Researcher: This site on a DUF1905 domain-containing protein from Saccharomonospora mixes exposed aromatic rings with charged loops and polar strand residues. How does a nanobody cover the greasy parts while satisfying the polar groups it takes out of water?

The target is: MITEFDARLWVWDPERRDSWMFATLPEDLAEDIRALAGPRRGFGSSRVRVGIGATRWSTSVFPDRTRGYLLPVKRAVRRAEGLRPGDVATVSLELLEL

The starting nanobody is: DVQLVESGGGLVQPGGSLRLSCAASESIDDDDIMAWYRQGPGEQRELVAVIITEPLTFYADSVKGRFTISRDNAKNMVYLLMSNLRPEDTAVYYCNRIDDGPWGQGTQVTVSS

The two are predicted to dock like this:
């Protein structure tokens, strides 16, 4: 499954300059991921191929009780694409595991 | 390629504790999301703990409250502190980056009375 969505970027700890940045997946996509993954061992994370701007990388999305599914945006991508907290990014996302 | 060597497994009684270690052959940093997996007899490998950065950690429901993942980037180490072990925790435990392979040999944990 490949999809695109816009997401506002936020950081885990605003007091740190190099804090981890995240995008929260839209709730309908989060529901689709849970349905496609089915009952999984562990805690419901899914491996993904991600794109923002010109940068592509692989990671996982993680369920969060308050925010739904979180997509971590590593510092190398943040620097390469000049991403700042509060920016809205177009995210492409492909599930790598069924 | 980064090689990961797991250690610290062994035979332990129910209710016991073990600390697993994972030594990386190359530098790991805060951009490496690290994880512990396990594979029991005849089972698929399952994700049990993830650390993005402290305190941002995730755990399988079956181990929540009993296991603690941590990392020491200066030493290229990832740890899994396992407490109140149960026979169901018996498995080969593997460390890896969340978005990568290949897998190491793992370390066997056996919980038996």
């Amino acid at each position: 499954m490949i999809t695109e969505f816009d997401a506002r970027l936020w950081v885990w700890d605003p007091e740190r300059r190099d804090s981890w940045m995240f995008a929260t997946l839209p709730e309908d996509l989060a529901e689709d991921i849970r349905a496609l993954a089915g009952p999984r061992r562990g805690f419901g994370s899914s491996r993904v191929r991600v794109g923002i701007g010109a940068t592509r990388w692989s990671t996982s999305v993680f369920p969060d009780r308050t925010r739904g599914y979180l997509l971590p945006v590593k510092r190398a991508v943040r620097r390469a694409e000049g991403l700042r907290p509060g920016d809205v990014a177009t995210v492409s996302l492909e599930l790598l595991e069924l | 390629d980064v090689q990961l060597v797991e250690s610290g497994g062994g035979l332990v009684q129910p209710g016991g504790s073990l600390r697993l270690s994972c030594a990386a052959s190359e530098s790991i940093d805060d951009d490496d999301i690290m994880a512990w997996y396990r594979q029991g007899p005849g089972e698929q490998r399952e994700l049990v703990a993830v650390i993005i950065t402290e305190p941002l950690t995730f755990y399988a429901d079956s181990v929540k409250g009993r296991f603690t993942i941590s990392r020491d980037n200066a030493k290229n180490m990832v740890y899994l502190l396992m407490s109140n072990l149960r026979p169901e925790d018996t498995a080969v435990y593997y460390c890896n980056r969340i978005d990568d392979g290949p897998w190491g040999q793992g370390t066997q944990v056996t919980v038996s009375s």

Modeller: Every structure and binding effect here is computed, not measured. Numbering runs sequentially along each chain, without an antibody scheme, and residues are the binder's unless assigned to the target. Each candidate is compared with its parent, the best design so far.

Researcher: How would you classify Glu54→Gly: enhancing, reducing or neutral for predicted affinity?

Modeller: Neutral, as modelled. Neither residue at this CDR2 position makes a lasting target contact, so there seems little to lose. The parent stays.

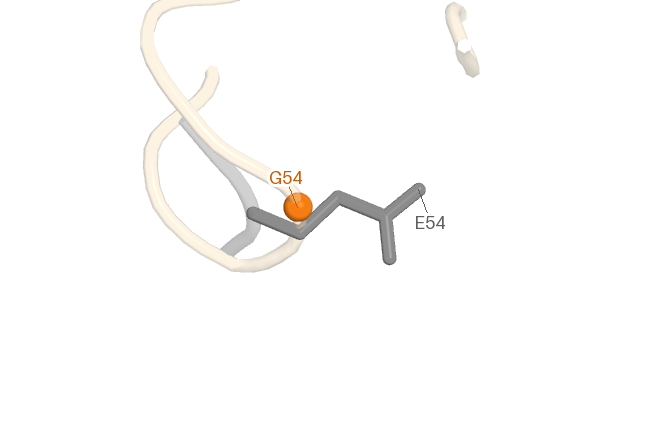
Glu54→Gly, with the old side chain gray and the new orange; target residues, blue in close-ups, are too distant to appear. Throughout, dashed lines are the polar contacts of just the one model drawn; the text follows the consensus of the predictions, so the two can differ.

Researcher: Do Asp31→Gly, Leu56→Phe and Asp99→Leu make the modelled association less stable?

Modeller: Yes, far less stable in the prediction. In the parent, Asp31 bonds to target Arg75 and Ala76, Leu56 meets target Trp12 and Phe22, and Asp99 touches target Ser58. The candidate cannot be placed reliably, so its contacts offer no explanation.

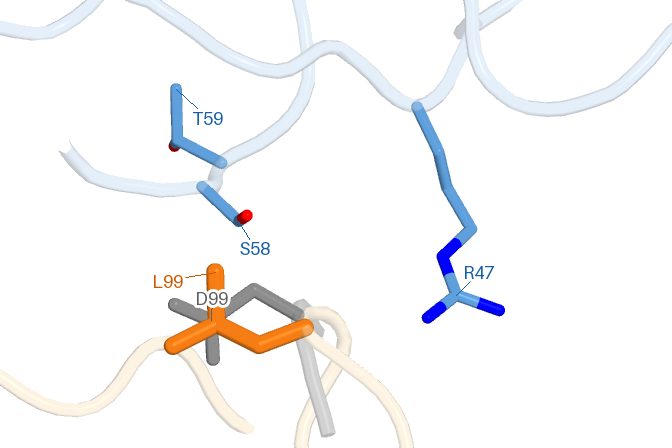
Asp99→Leu with target Arg47, Ser58 and Thr59.

Researcher: So if I introduce Pro55→Gly, does predicted binding go down?

Modeller: No, it is expected to hold steady. Proline has no persistent partner, and glycine only grazes target Trp12. Asp30 gains a salt bridge to target Arg75 without evident benefit, and the replacement is not kept.

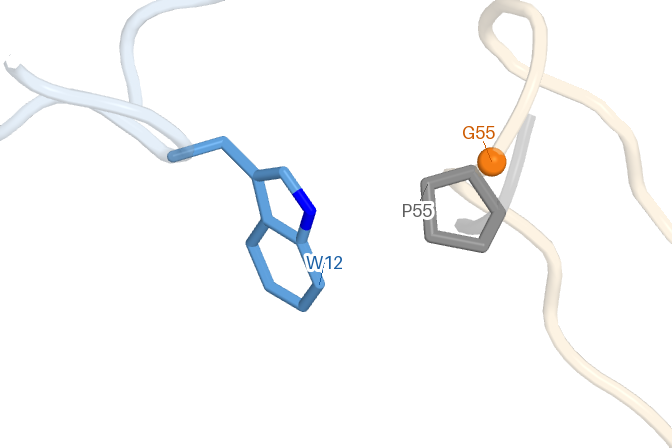
Pro55→Gly with target Trp12.

Researcher: Classify Asp30→Trp with Ile33→Asn and Tyr59→Val.

Modeller: Predicted affinity is greatly reduced. No dependable pose emerges. Ile33 normally lies against target Trp20 and Pro72, which polar asparagine may suit poorly, but the three effects cannot be separated.

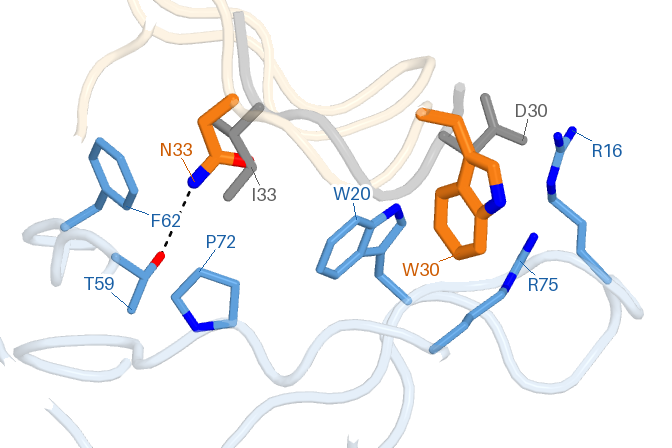
Ile33→Asn and Asp30→Trp with target Trp20, Pro72 and neighbours.

Researcher: Do Asp31→Asn, Leu56→Thr and Ile98→Arg destabilize the modelled complex?

Modeller: Yes, computed stability falls sharply. The set removes a negative charge beside target Arg75, shortens a hydrophobic contact and adds a positive charge near target Arg47. Any could matter, but the new arrangement is too uncertain to tell.

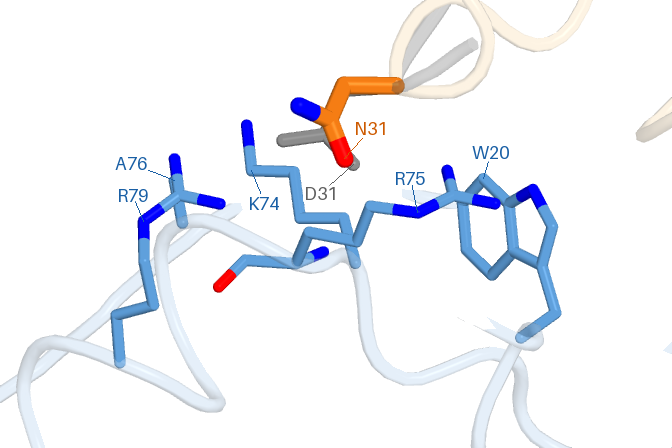
Asp31→Asn laid onto the parent's pose, with target Lys74, Arg75 and Ala76.

Researcher: If I introduce Ile52→Phe, does predicted binding drop?

Modeller: No, it goes up in the model. Isoleucine contacts target Trp20, Phe22 and Phe62; phenylalanine keeps these and reaches target Pro72, while binder Phe58 picks up target Trp12. The larger ring probably fills this aromatic patch more completely. This becomes the parent.

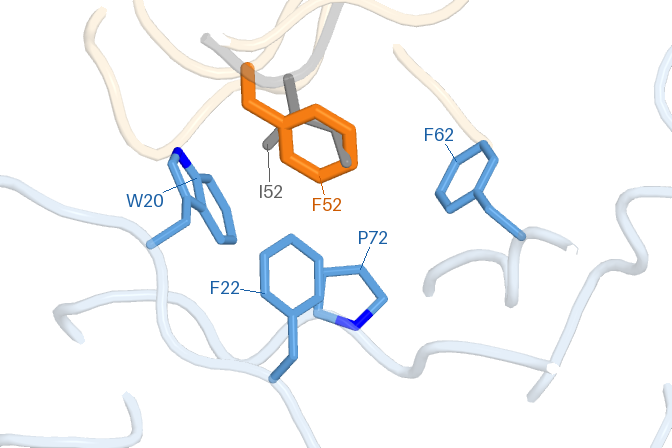
Ile52→Phe with target Trp20, Phe22, Phe62 and Pro72.

Researcher: Where would you class Asp31→Leu, Ile33→Pro and Phe52→Met together?

Modeller: As strongly affinity-reducing, by prediction. Leu31 still touches target Arg75 but loses aspartate's salt bridge and hydrogen bonds there. Pro33 gives up target Pro72, whereas Met52 keeps the ring's partners. That suggests trouble in CDR1 without isolating it.

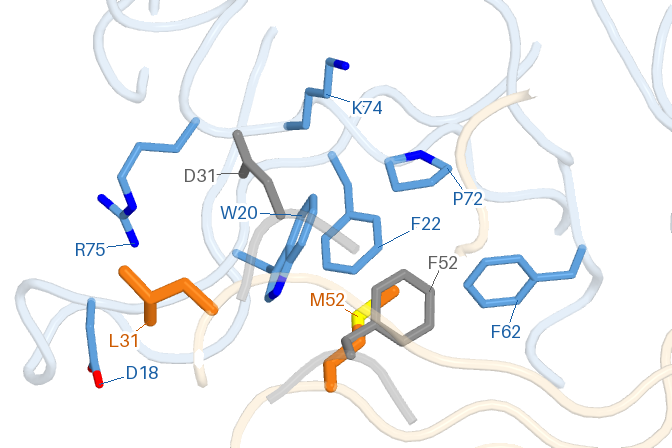
Phe52→Met and Asp31→Leu with target Trp20, Phe62, Arg75 and neighbours.

Researcher: Does Asp31→Met alone make the modelled association less stable?

Modeller: Yes, it is predicted to weaken. Aspartate pairs with target Arg75 and accepts backbone hydrogen bonds from target Arg75 and Ala76, both in a helix. Methionine finds no steady contact, and Thr53 loses target Trp20. A short carboxylate seems well matched to those backbone NH groups.

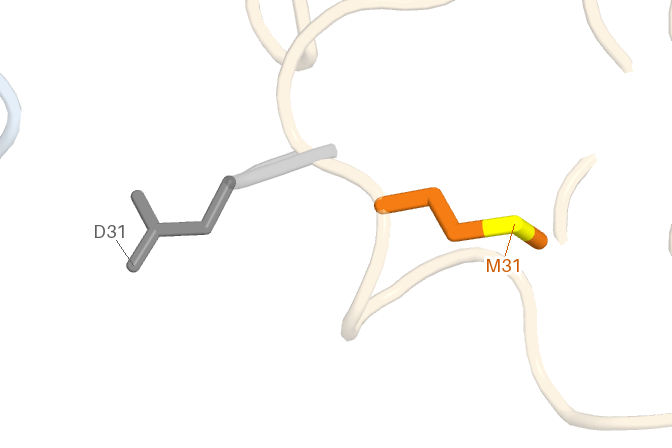
Asp31→Met, with the parent laid onto the new pose and no target residue near enough to draw.

Researcher: And with Thr53→Val, does predicted binding go down?

Modeller: No, it is computed to stay level, so the parent remains. Both side chains rest against target Trp20, suggesting the hydroxyl is dispensable. Asp31 loses its salt bridge here, so charge pairing may be only part of its value.

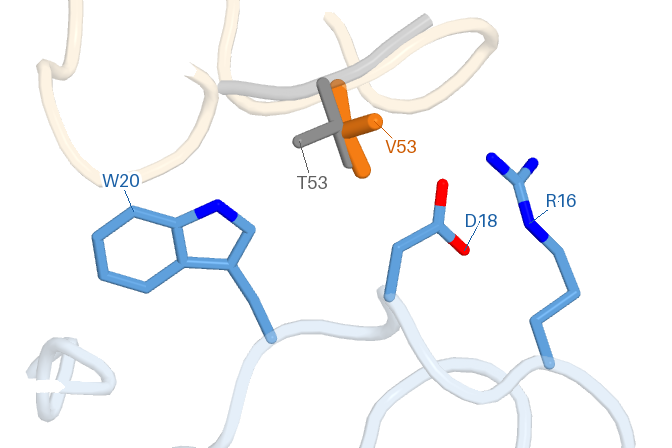
Thr53→Val with target Arg16, Asp18 and Trp20.

Researcher: Classify Asp30→Ile, Asp31→Tyr and Phe52→Ala.

Modeller: Strongly affinity-reducing in the model. Of its aromatic partners on the target, position 52 retains only Trp20, and Tyr31 lacks the hydrogen bonds to the helix. The binder shifts, and a new salt bridge from Asp29 to target Arg75 apparently cannot compensate.

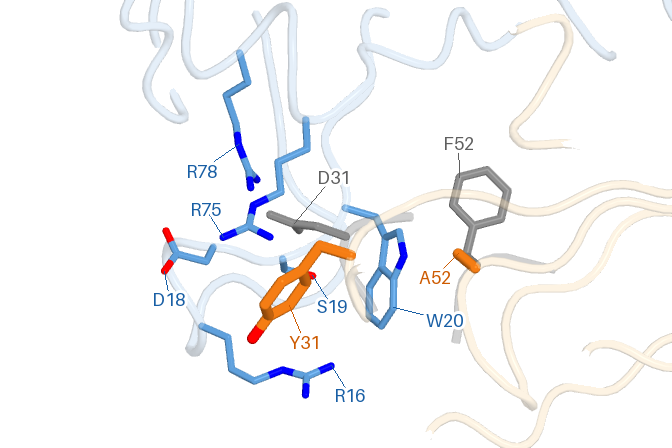
Asp31→Tyr and Phe52→Ala with target Asp18, Trp20 and Arg75, the parent laid onto the new pose.

Researcher: Do Thr53→Ser, Phe58→Met and Asp99→Asn loosen the modelled association?

Modeller: No, it is predicted to become more stable. Asp99 simply lies against target Ser58, whereas Asn99 contacts target Arg47 and hydrogen-bonds to the target's Ser60 and Thr59 backbone. An amide can donate as well as accept, which may suit this strand. Met58 keeps target Phe43 and trades target Trp12 for Phe62, while Ser53 eases off target Trp20. No replacement earns sole credit, and all three enter the parent.

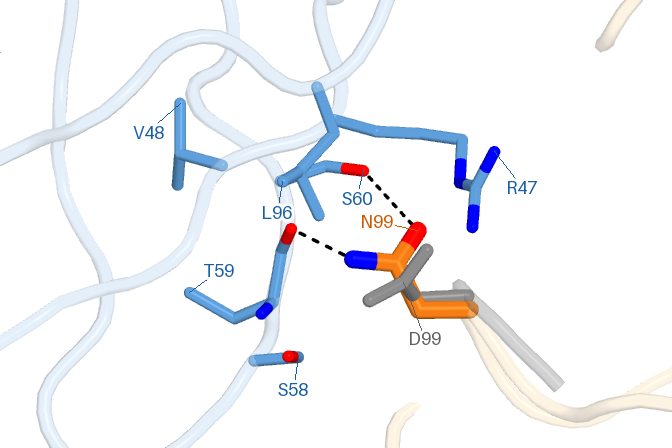
Asp99→Asn with target Arg47, Ser58, Thr59 and Ser60.

Researcher: If I add Glu54→Gly, Pro55→Gly and Ile98→Leu, does predicted binding fall?

Modeller: No, it is expected to hold, and none is kept. Position 54 bonds to target Arg16 through its backbone, which glycine preserves. Leu98 retains target Phe62 but loses target Thr59; new hydrogen bonds from Ser53 may offset the losses.

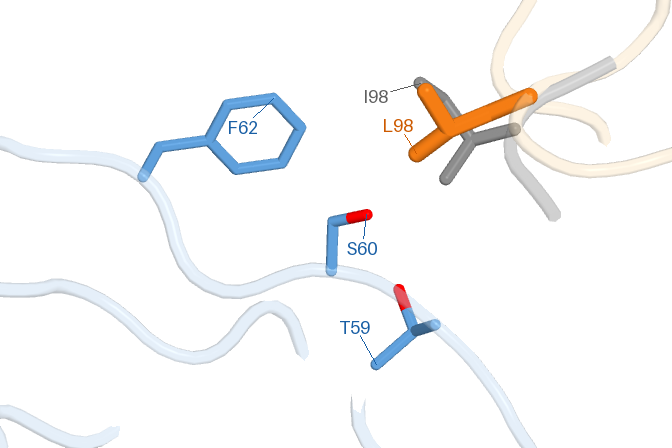
Ile98→Leu with target Thr59, Ser60 and Phe62.

Researcher: How does Asp31→Tyr classify by itself?

Modeller: As a large loss of predicted affinity. Tyrosine leans on target Arg75, but the salt bridge and helix hydrogen bonds disappear. Bulk appears to be no substitute for that polar fit.

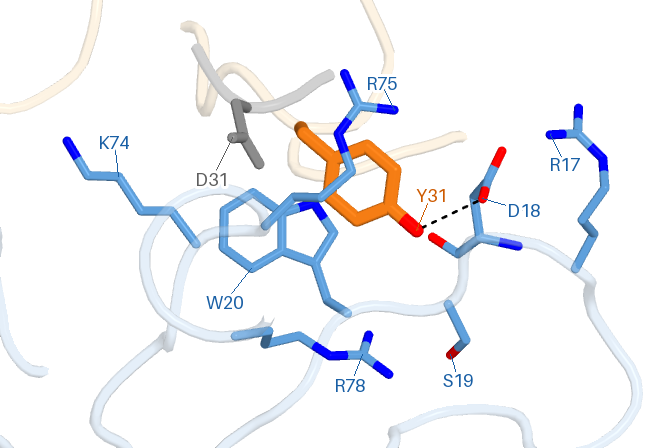
Asp31→Tyr with target Trp20, Lys74, Arg75 and neighbours.

Researcher: Do Glu54→Gly, Ile98→Leu and Gly101→Thr make the modelled complex less stable?

Modeller: Yes, computed stability declines. Leu98 again loses target Thr59, and backbone bonds from positions 54 and 52 to target Arg16 and Trp20 vanish. Position 101 has no steady contact either way, so any effect of threonine is presumably indirect, perhaps through CDR3 shape.

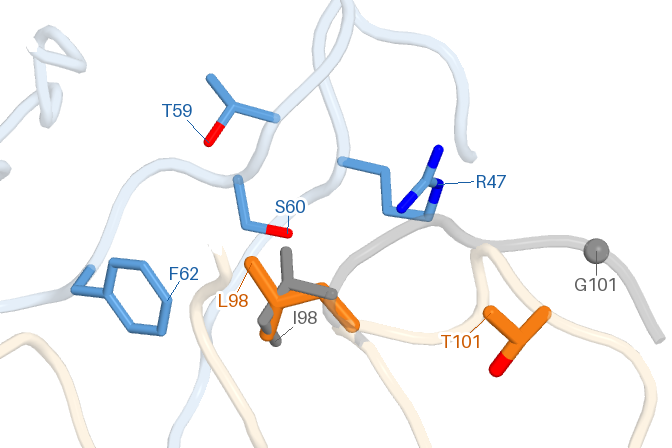
Ile98→Leu and Gly101→Thr with target Arg47, Thr59, Ser60 and Phe62.

Researcher: With Glu54→Gly, Thr57→Ser and Ile98→Leu, does predicted binding go down?

Modeller: No, it holds steady in the model. Gly54's backbone bonds to target Asp18 instead of Arg16, Leu98 keeps target Phe62, and position 57 remains without a partner. The replacements at 54 and 98 thus seem tolerable in some combinations, though the parent stays.

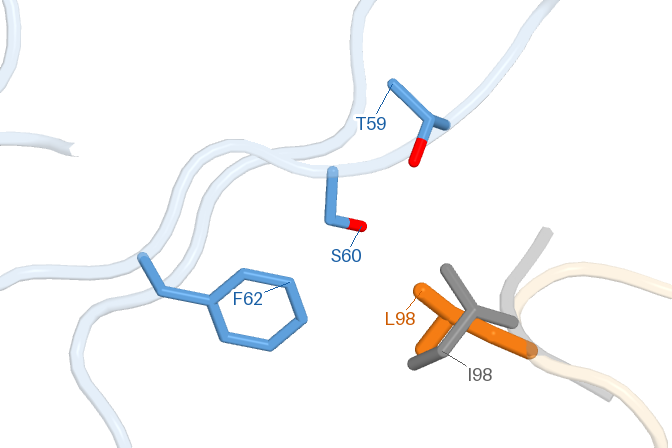
Ile98→Leu with target Thr59, Ser60 and Phe62.

Researcher: Classify Glu54→Gly, Pro55→Gly and Asp100→Glu.

Modeller: Neutral for predicted affinity, and not carried forward. The backbone bond to target Arg16 survives, and neither acid at 100 engages the target. Ser53 gains hydrogen bonds to target Trp20 and Arg75 as Asp30 and Phe52 lose theirs to that tryptophan, plausibly an even exchange.

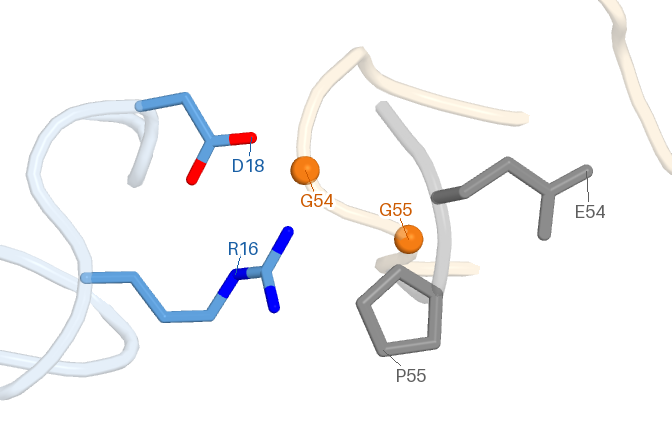
Glu54→Gly and Pro55→Gly with target Arg16 and Asp18.

Researcher: Does Phe52→Met alone destabilize the modelled association?

Modeller: Yes, it is expected to be less stable. Methionine reaches the same target aromatics but misses target Pro72. Elsewhere, Asn99 loses its bond to target Ser60, and Glu43 its salt bridge to target Arg41. A rigid, flat ring probably seats the binder better than a flexible chain.

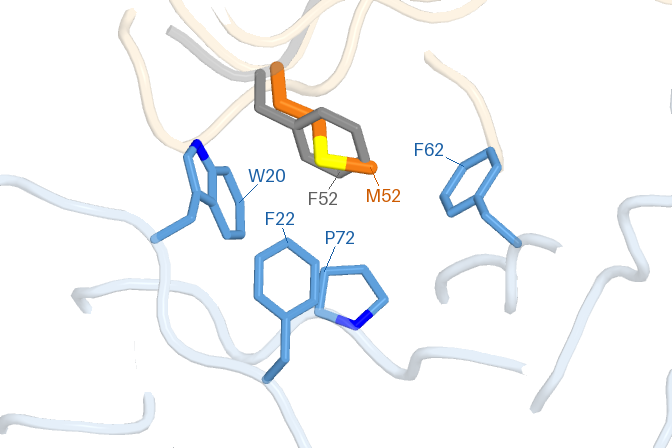
Phe52→Met with target Trp20, Phe22, Phe62 and Pro72.

Researcher: If I introduce Asp31→Tyr, Val50→Tyr and Ser53→Ala, does predicted binding drop?

Modeller: Yes, steeply in the model. There is no trustworthy pose to interpret. Tyr31 is already costly alone, so whether Tyr50 also crowds valine's partners, target Phe43 and Phe62, remains open.

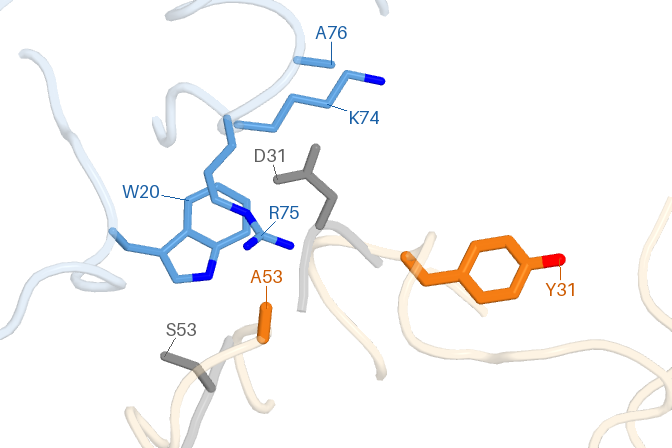
Asp31→Tyr and Ser53→Ala laid onto the parent's pose, with target Trp20, Lys74, Arg75 and Ala76.

Researcher: How would you classify Asp31→Glu, Val50→Asp and Ser53→Ile?

Modeller: Strongly affinity-reducing, as predicted. The binder moves, and Glu31 pairs with target Lys74 instead of bonding to the helix. Asp50 loses target Phe62 and puts a charge against target Phe43, while Ile53 meets target Trp20 and Phe22. Glutamate's extra length and charge on a greasy surface are both plausible causes.

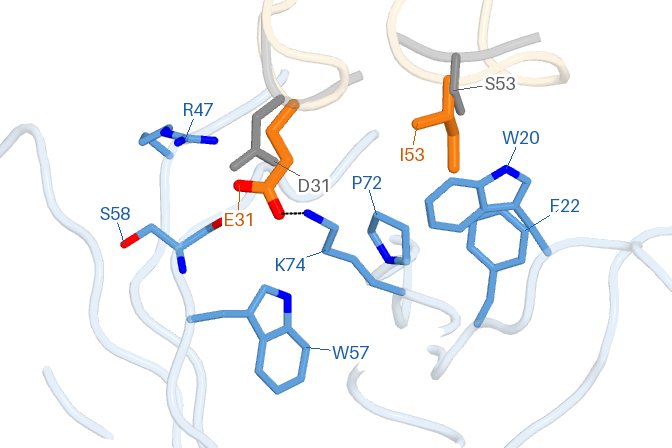
Asp31→Glu and Ser53→Ile with target Trp20, Phe22 and Lys74, the parent laid onto the new pose.

Researcher: Which design comes out best overall?

Modeller: The one carrying Ile52→Phe, Thr53→Ser, Phe58→Met and Asp99→Asn. Its predicted binding is far better than the starting design's, with moderate confidence in the interface.

Its sequence is: DVQLVESGGGLVQPGGSLRLSCAASESIDDDDIMAWYRQGPGEQRELVAVIFSEPLTMYADSVKGRFTISRDNAKNMVYLLMSNLRPEDTAVYYCNRINDGPWGQGTQVTVSS

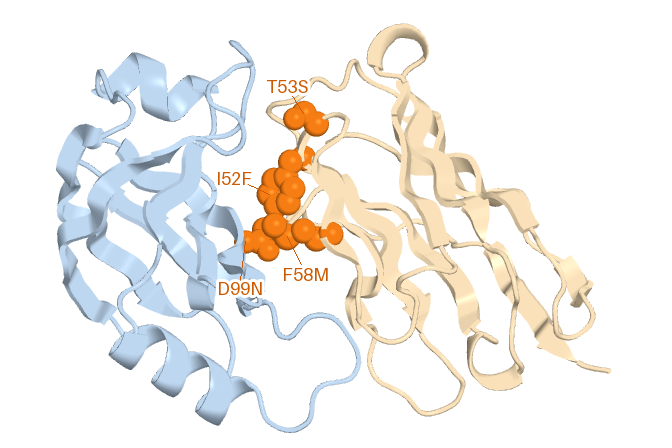
The final complex, with the target pale blue, the binder pale orange and side chains that differ from the start as orange spheres.

Researcher: So what does this target want from a binder?

Modeller: The predictions most clearly favor aspartate at 31, meeting the target helix at Arg75 and Ala76, and phenylalanine at 52, against target Trp20, Phe22, Phe62 and Pro72. Hydrophobic Ile33, Val50 and Leu56 surround that patch, although their replacements appear only in combinations. Asn99, bonding to the target strand, is favored together with Ser53 and Met58. Positions 54 and 55 tolerate glycine without gain. The predictions argue against replacing Asp31 or removing the ring at 52 and, more tentatively, against polar or charged side chains at 33 and 50.